# Designing a minibinder against an archaeal DUF814 domain-containing protein

Target sequence: MVKELKFREYFTSLGSLVLAGRNSKNNEEIVAQTEPEEIVLHTVKPGSPFVNIKDKKPTKQDILDAAIFCAKHSKDWRDNKEDVEVHIFKAKEIFKSKGMKEGTFGVKKFDVLKVKKFDIKKL

Starting binder: EIDIEIKTPNFDLVIEEYDGEIIITLIVKNKSISEEEFEKLVKEAEELGLKNYAILSSDEDDEDIQIVFSLLLQQ

This is the structural model for those sequences.
Amino acid sequence: MVKELKFREYFTSLGSLVLAGRNSKNNEEIVAQTEPEEIVLHTVKPGSPFVNIKDKKPTKQDILDAAIFCAKHSKDWRDNKEDVEVHIFKAKEIFKSKGMKEGTFGVKKFDVLKVKKFDIKKL
Amino acid sequence: EIDIEIKTPNFDLVIEEYDGEIIITLIVKNKSISEEEFEKLVKEAEELGLKNYAILSSDEDDEDIQIVFSLLLQQ
């Protein structure tokens, strides 16, 4: 069961629900509650929420909106205030080897989207 | 099934079999390599036929660098 107090909740411009982790343990919970075909996002650099779009067929705008939210709450944005690169992948591509720390995951297959600083500033 | 773990003060190496692949996880501790050294390592591994999988970390204070490669098992 997912509680609102645990996750960041966002609605895209088209109304799709997006859940995001607040810390390492919370991101474990984000990943655990995904469905295989759902979209997940995380910045390329460390220190990002894991962001899950709770729509199995999100639009390109939903994905863009979620990527901007992901970047906005990332260490990369906080530190640099420049464009942020974001990984986009299906939850089924996530794996965890025994060497990986809490809140750290591997992803086998993904796309990369460069989120423009102009869009992140508007949020 | 392959399951090897080597831990040292400067790096950890985990080698395991997962879903038909050999997964090699190298953890370089205390940021002991530069971004340039990391990129070179990845490029050299790719030249040997290894894939570099993305490693995504939640920890903002993580000083370790994690590098994951895979080798597709014999077909």

All structures and binding effects described here were predicted by computation, and none was measured.

## Design 1: S58->V

S58->V, in a binder loop, was predicted to leave binding about the same. The starting binder had no reliable docked position, whereas V58 was modelled against target N23, N27 and F50. Valine suits an aromatic neighbor, but this contact brought no clear benefit, and the start remained the running best.

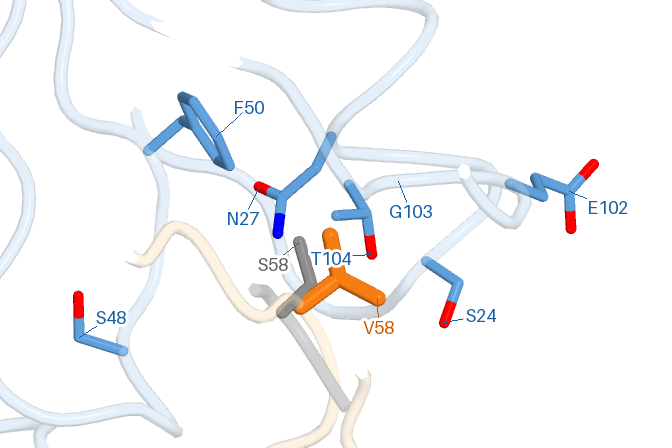
S58->V near target S24, N27 and F50, with the old side chain in gray, the new one in orange and target residues in blue. Only one of the repeated predictions is pictured each time, with dashes for its possible hydrogen bonds; only those that persist from model to model count as bonds in the text.

## Design 2: S58->A

S58->A was computed to be neutral. Removing the serine hydroxyl left the binder's placement as uncertain as before.

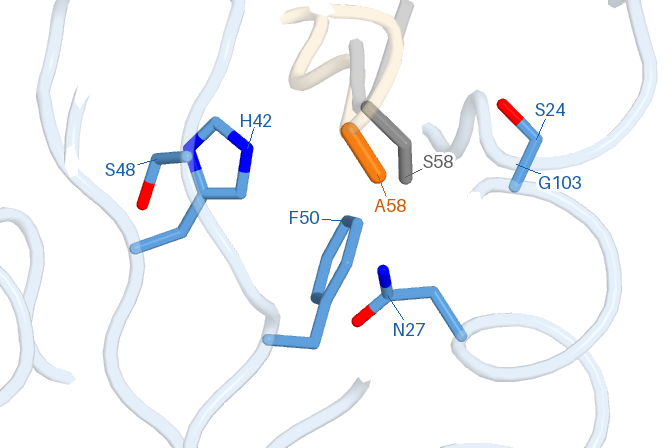
S58->A beside target S24, N27 and F50.

## Design 3: L56->E

L56->E, in the binder's fourth strand, had no appreciable effect on predicted binding. The glutamate only grazed target H42, T104 and F105, and formed no salt bridge to make use of its charge.

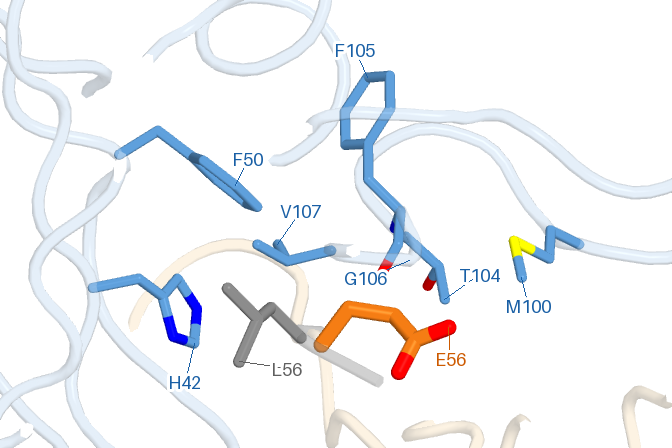
L56->E with target H42, T104 and F105.

## Design 4: S58->N

S58->N performed much like the start in silico. The asparagine rested against target N23 and S24, a polar setting plausible for an amide. Still, neither it nor the two nonpolar replacements suggested that this loop position could anchor the binder alone.

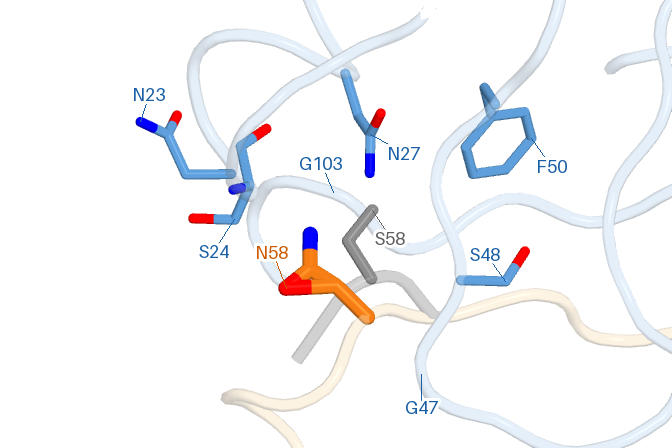
S58->N near target N23, S24 and N27.

## Design 5: E16->Y

E16->Y, in the binder's second strand, was expected to leave affinity largely unchanged. Trading an acid for an aromatic ring produced no dependable binding mode.

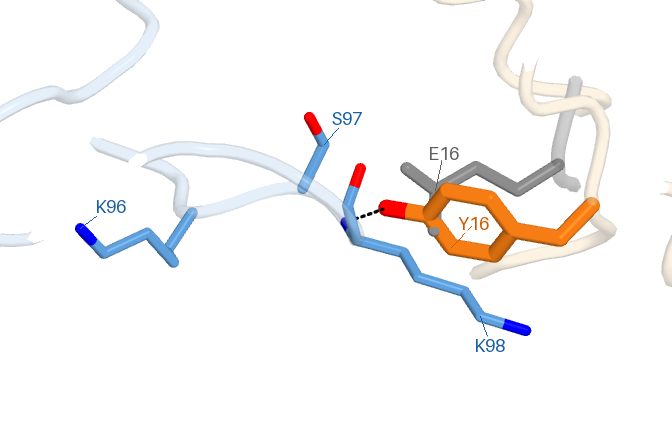
E16->Y alongside target K96, S97 and K98.

## Design 6: D3->N

With D3->N, predicted binding stayed level. The change removed a negative charge from the binder's first strand while preserving side-chain size, and docking remained unresolved.

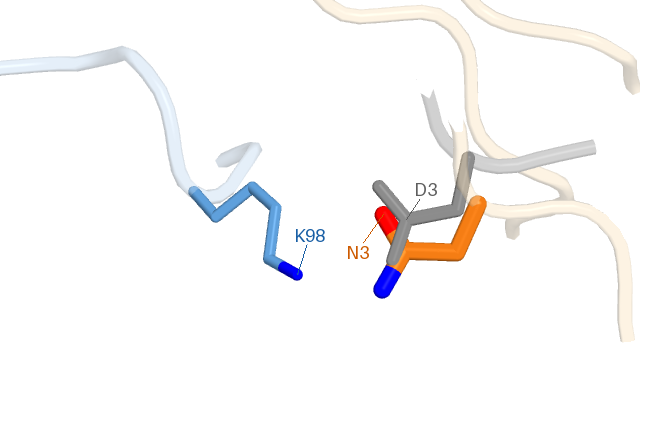
D3->N and target K98.

## Design 7: I55->L/Q66->E

I55->L/Q66->E was computed to be neither favorable nor unfavorable. It moved a hydrophobic branch in the binder's fourth strand and added an acid to the fifth. The complex stayed too uncertain to assign contacts to either.

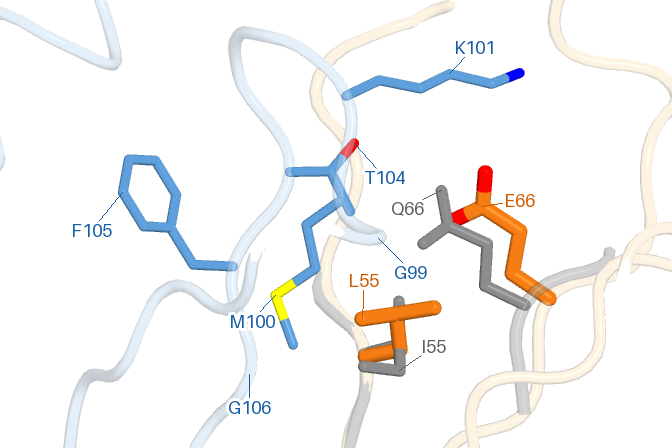
I55->L/Q66->E near target M100, K101, T104 and F105.

## Design 8: D19->F/L56->S

D19->F/L56->S roughly matched the start in silico. Binder F19, in a loop, found no lasting partner. Binder S56 lay against target T104, and its backbone hydrogen-bonded to target H42 and the backbone of G47. Such main-chain bonds do not specifically require serine, and they came with no net predicted gain.

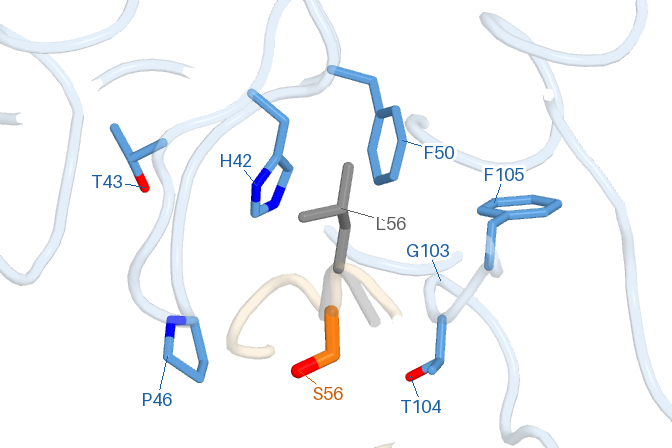
L56->S among target H42, F50 and T104.

## Design 9: E16->D

E16->D made little difference to expected affinity. Shortening the side chain while keeping its charge left the binder without a settled position.

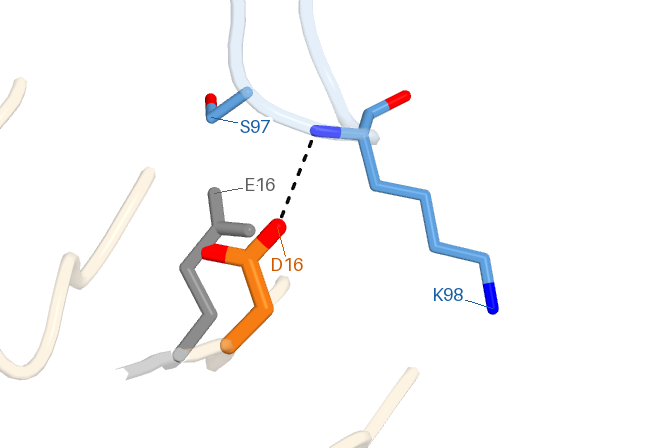
E16->D next to target S97 and K98.

## Design 10: E16->R/E21->G

E16->R/E21->G was predicted to impair binding and was dropped. It reversed a charge in the binder's second strand and replaced an acid in the third with glycine, which generally destabilizes strands. Neither version docked convincingly, so contacts could not explain the loss or show which change caused it.

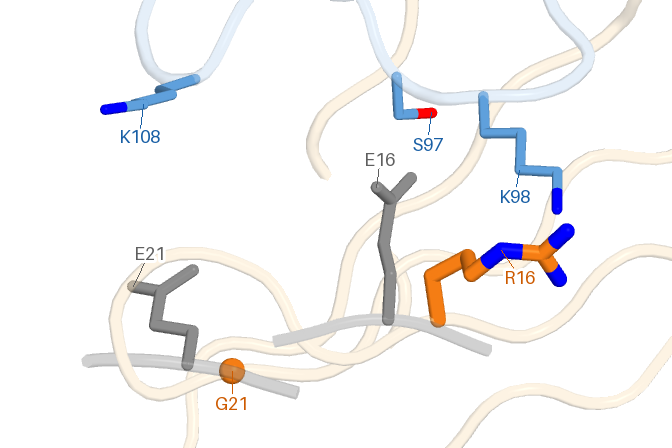
E16->R/E21->G with target S97, K98 and K108.

## Design 11: E21->M/L56->P

E21->M/L56->P left computed binding essentially where it was. Proline usually fits strands poorly, but placement was unclear both before and after, so there may have been little interface to disrupt.

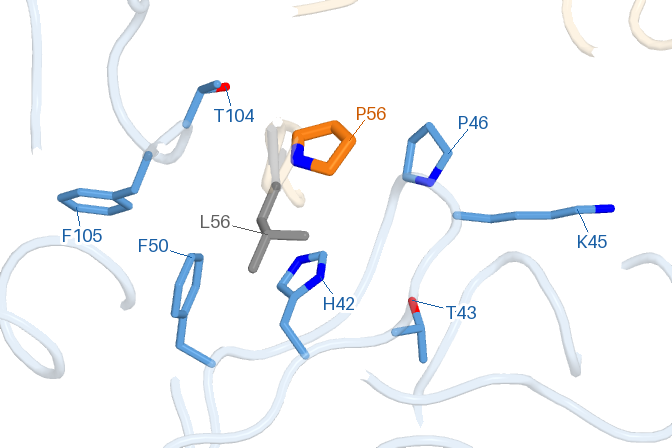
L56->P near target H42, F50 and F105.

## Design 12: Y53->F

Y53->F, in the binder's fourth strand, was predicted neither to strengthen nor to weaken binding. The ring, now without its hydroxyl, nestled against target F95, V107 and K108. Those side chains offer suitable nonpolar surface, yet the design did not displace the start.

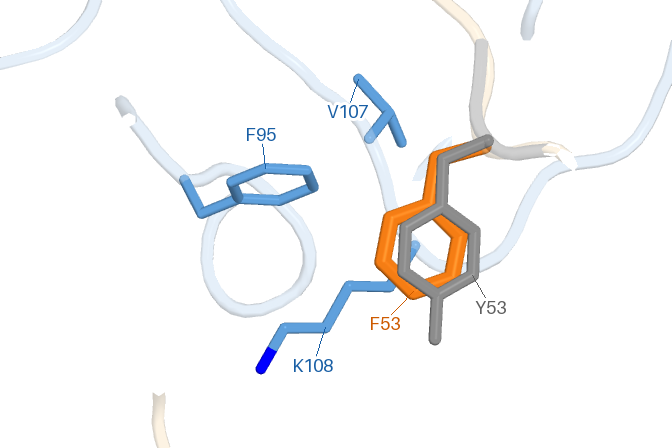
Y53->F beside target F95, V107 and K108.

## Design 13: V14->T

V14->T came out about even with the start in silico. Threonine kept valine's branched shape in the binder's second strand and added polarity, but no clear binding mode emerged.

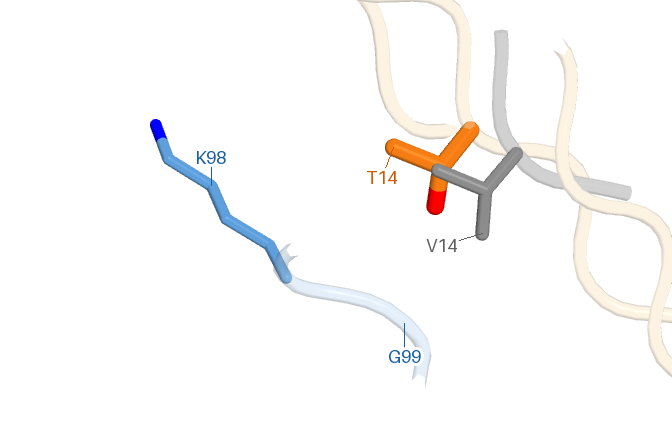
V14->T near target K98 and G99.

## Design 14: Q66->Y

Q66->Y, in the binder's fifth strand, was predicted to improve binding. Where the glutamine version had no trustworthy placement, Y66 packed against target M100 and T104 and hydrogen-bonded to the backbone of target K101.

Tyrosine probably suited this spot because its ring could cover nonpolar surface while its hydroxyl reached a polar backbone group. The glutamate tried here in design 7, alongside another change, had no such ring. Y66 was carried forward in the new running best.

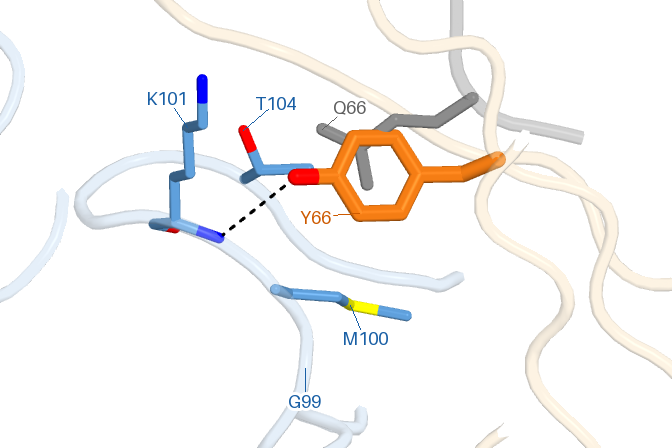
Q66->Y with target M100, K101 and T104.

## Design 15: Y18->Q/D62->S

Y18->Q/D62->S was expected to enhance affinity over the running best. In the binder's second strand, Y18 had only brushed target F95, whereas Q18 hydrogen-bonded to the backbone of target K96. In a binder loop, D62 gave up a salt bridge with target K101, which S62 scarcely reached.

Elsewhere, binder S58 exchanged packing against target S24 and G103 for a hydrogen bond to S24, and binder E60 came to rest on target G47. The new interactions may have outweighed the salt bridge, since exposed ion pairs often contribute little. Neither change was tried alone, so the credit could not be divided, and both were kept.

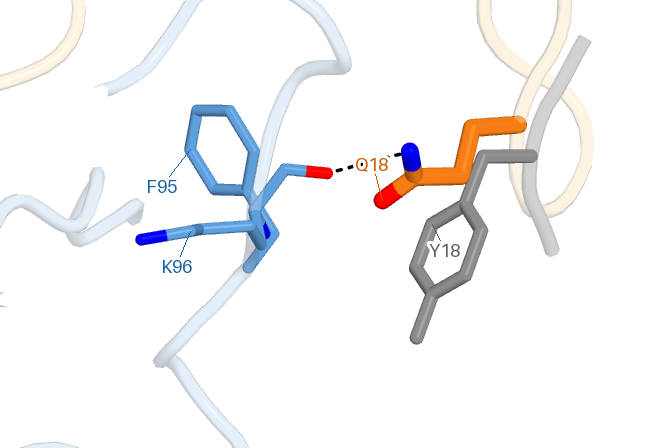
Y18->Q/D62->S, with target F95 and K96 drawn.

## Design 16: I55->A

I55->A, in the binder's fourth strand, was predicted to strengthen binding by a large margin. The isoleucine had made only glancing contact with target M100, T104, F105 and G106. Alanine kept the same light touch on all but T104, while binder S58 gained packing against target F50.

The gain was therefore unlikely to come from alanine's own contacts. More plausibly, removing a bulky branched group let the binder's strand seat better along the target's. The leucine in design 7 had retained that bulk, though in a binder that had not docked reliably. A55 joined the running best.

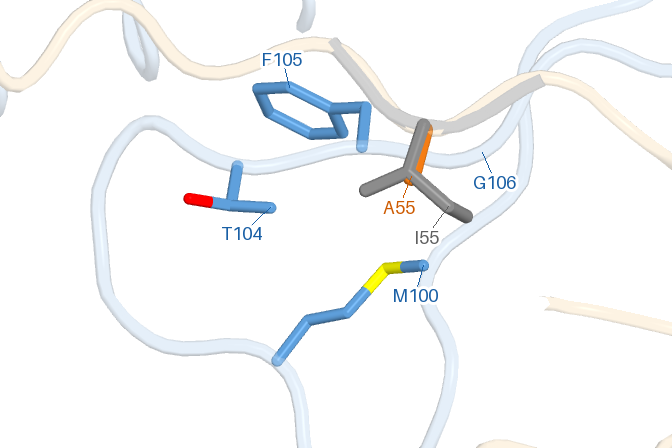
I55->A against target M100, T104, F105 and G106.

## Design 17: L13->K

L13->K, in the binder's second strand, underperformed the running best in silico. Neither side chain had a persistent target contact, but the salt bridge from binder D3 to target K98 disappeared, as did the packing of binder E60 on target G47. The effect seemed indirect, perhaps because a charge in place of leucine disturbed the binder's own packing. L13 was retained.

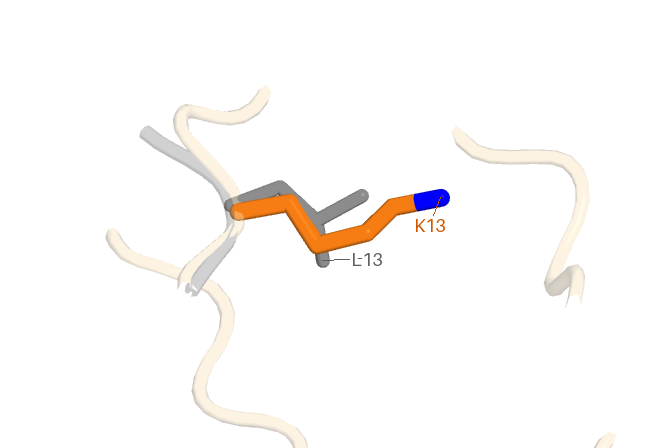
L13->K, with no target residue close enough to be drawn.

## Design 18: A55->G/L56->P

A55->G/L56->P was computed to be strongly unfavorable. Binder G55 still skimmed target F105 and G106 but lost alanine's slight contact with M100. Binder L56 had packed among target H42, F50, H87, F89 and V107. Proline no longer reached H87 or F89, although the backbone hydrogen bond with target F105 survived. Binder S58 also lost its hydrogen bond to target S24 and its packing on F50.

A less filled pocket and a strand distorted by adjacent glycine and proline were both plausible causes, and the two changes could not be separated. Proline had looked harmless in design 11, probably because that background had no established interface to lose. Neither change was kept.

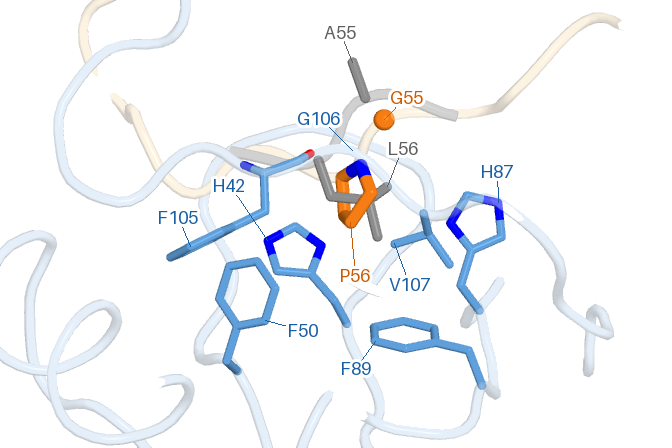
A55->G/L56->P among target H42, F50, H87, F89, F105 and V107.

## The overall best design

Design 16 was the overall best, combining Y18->Q/I55->A/D62->S/Q66->Y. It far outperformed the start in silico, and its interface was predicted with confidence.

Final binder: EIDIEIKTPNFDLVIEEQDGEIIITLIVKNKSISEEEFEKLVKEAEELGLKNYAALSSDEDSEDIYIVFSLLLQQ

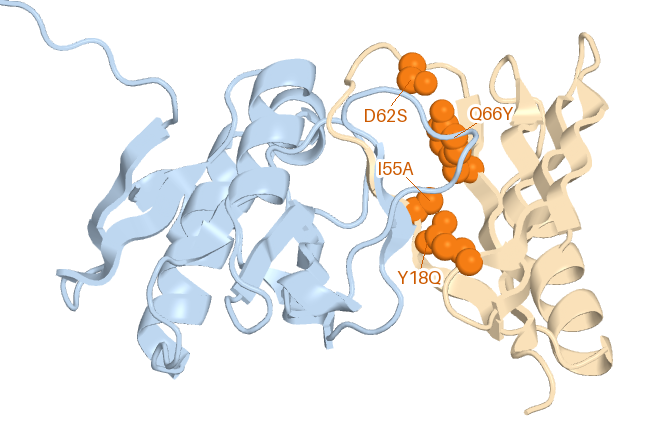
The whole final complex, with the target in pale blue, the binder in pale orange and side chains that differ from the start as orange spheres.

## What this target wants from a binder

The predictions favored a binder strand paired with the target's T104 to V107 strand. Binder A54 and L56 made backbone hydrogen bonds with target V107 and F105, and binder S57 and S58 continued the network to target G47 and G103. Position 55 did best with a small alanine. The leucine at 56 filled the patch formed by target H42, F50, H87, F89 and V107, suggesting a need for a sizeable hydrophobic group. The small polar side chains of binder S57 and S58 hydrogen-bonded to target T104 and S24.

Beside this strand, the models favored tyrosine at binder position 66, covering target M100 and T104 and bonding to the K101 backbone. Binder Y53 and V68 supplied nonpolar contact with target F95. Polar binder residues E16, Q18 and T25 engaged the target's K96 to K98 loop, and acids at binder positions 3, 21 and 60 paired with target K98, K108 and R78. Most of these supporting contacts were not tested individually in the docked binder, and the salt bridge from position 62 appeared dispensable.

The predictions argued against bulk at binder position 55, glycine and proline together at 55 and 56, lysine at 13, and arginine at 16 combined with glycine at 21. Changes that looked neutral before the binder docked reliably were weak evidence of what the finished interface would tolerate.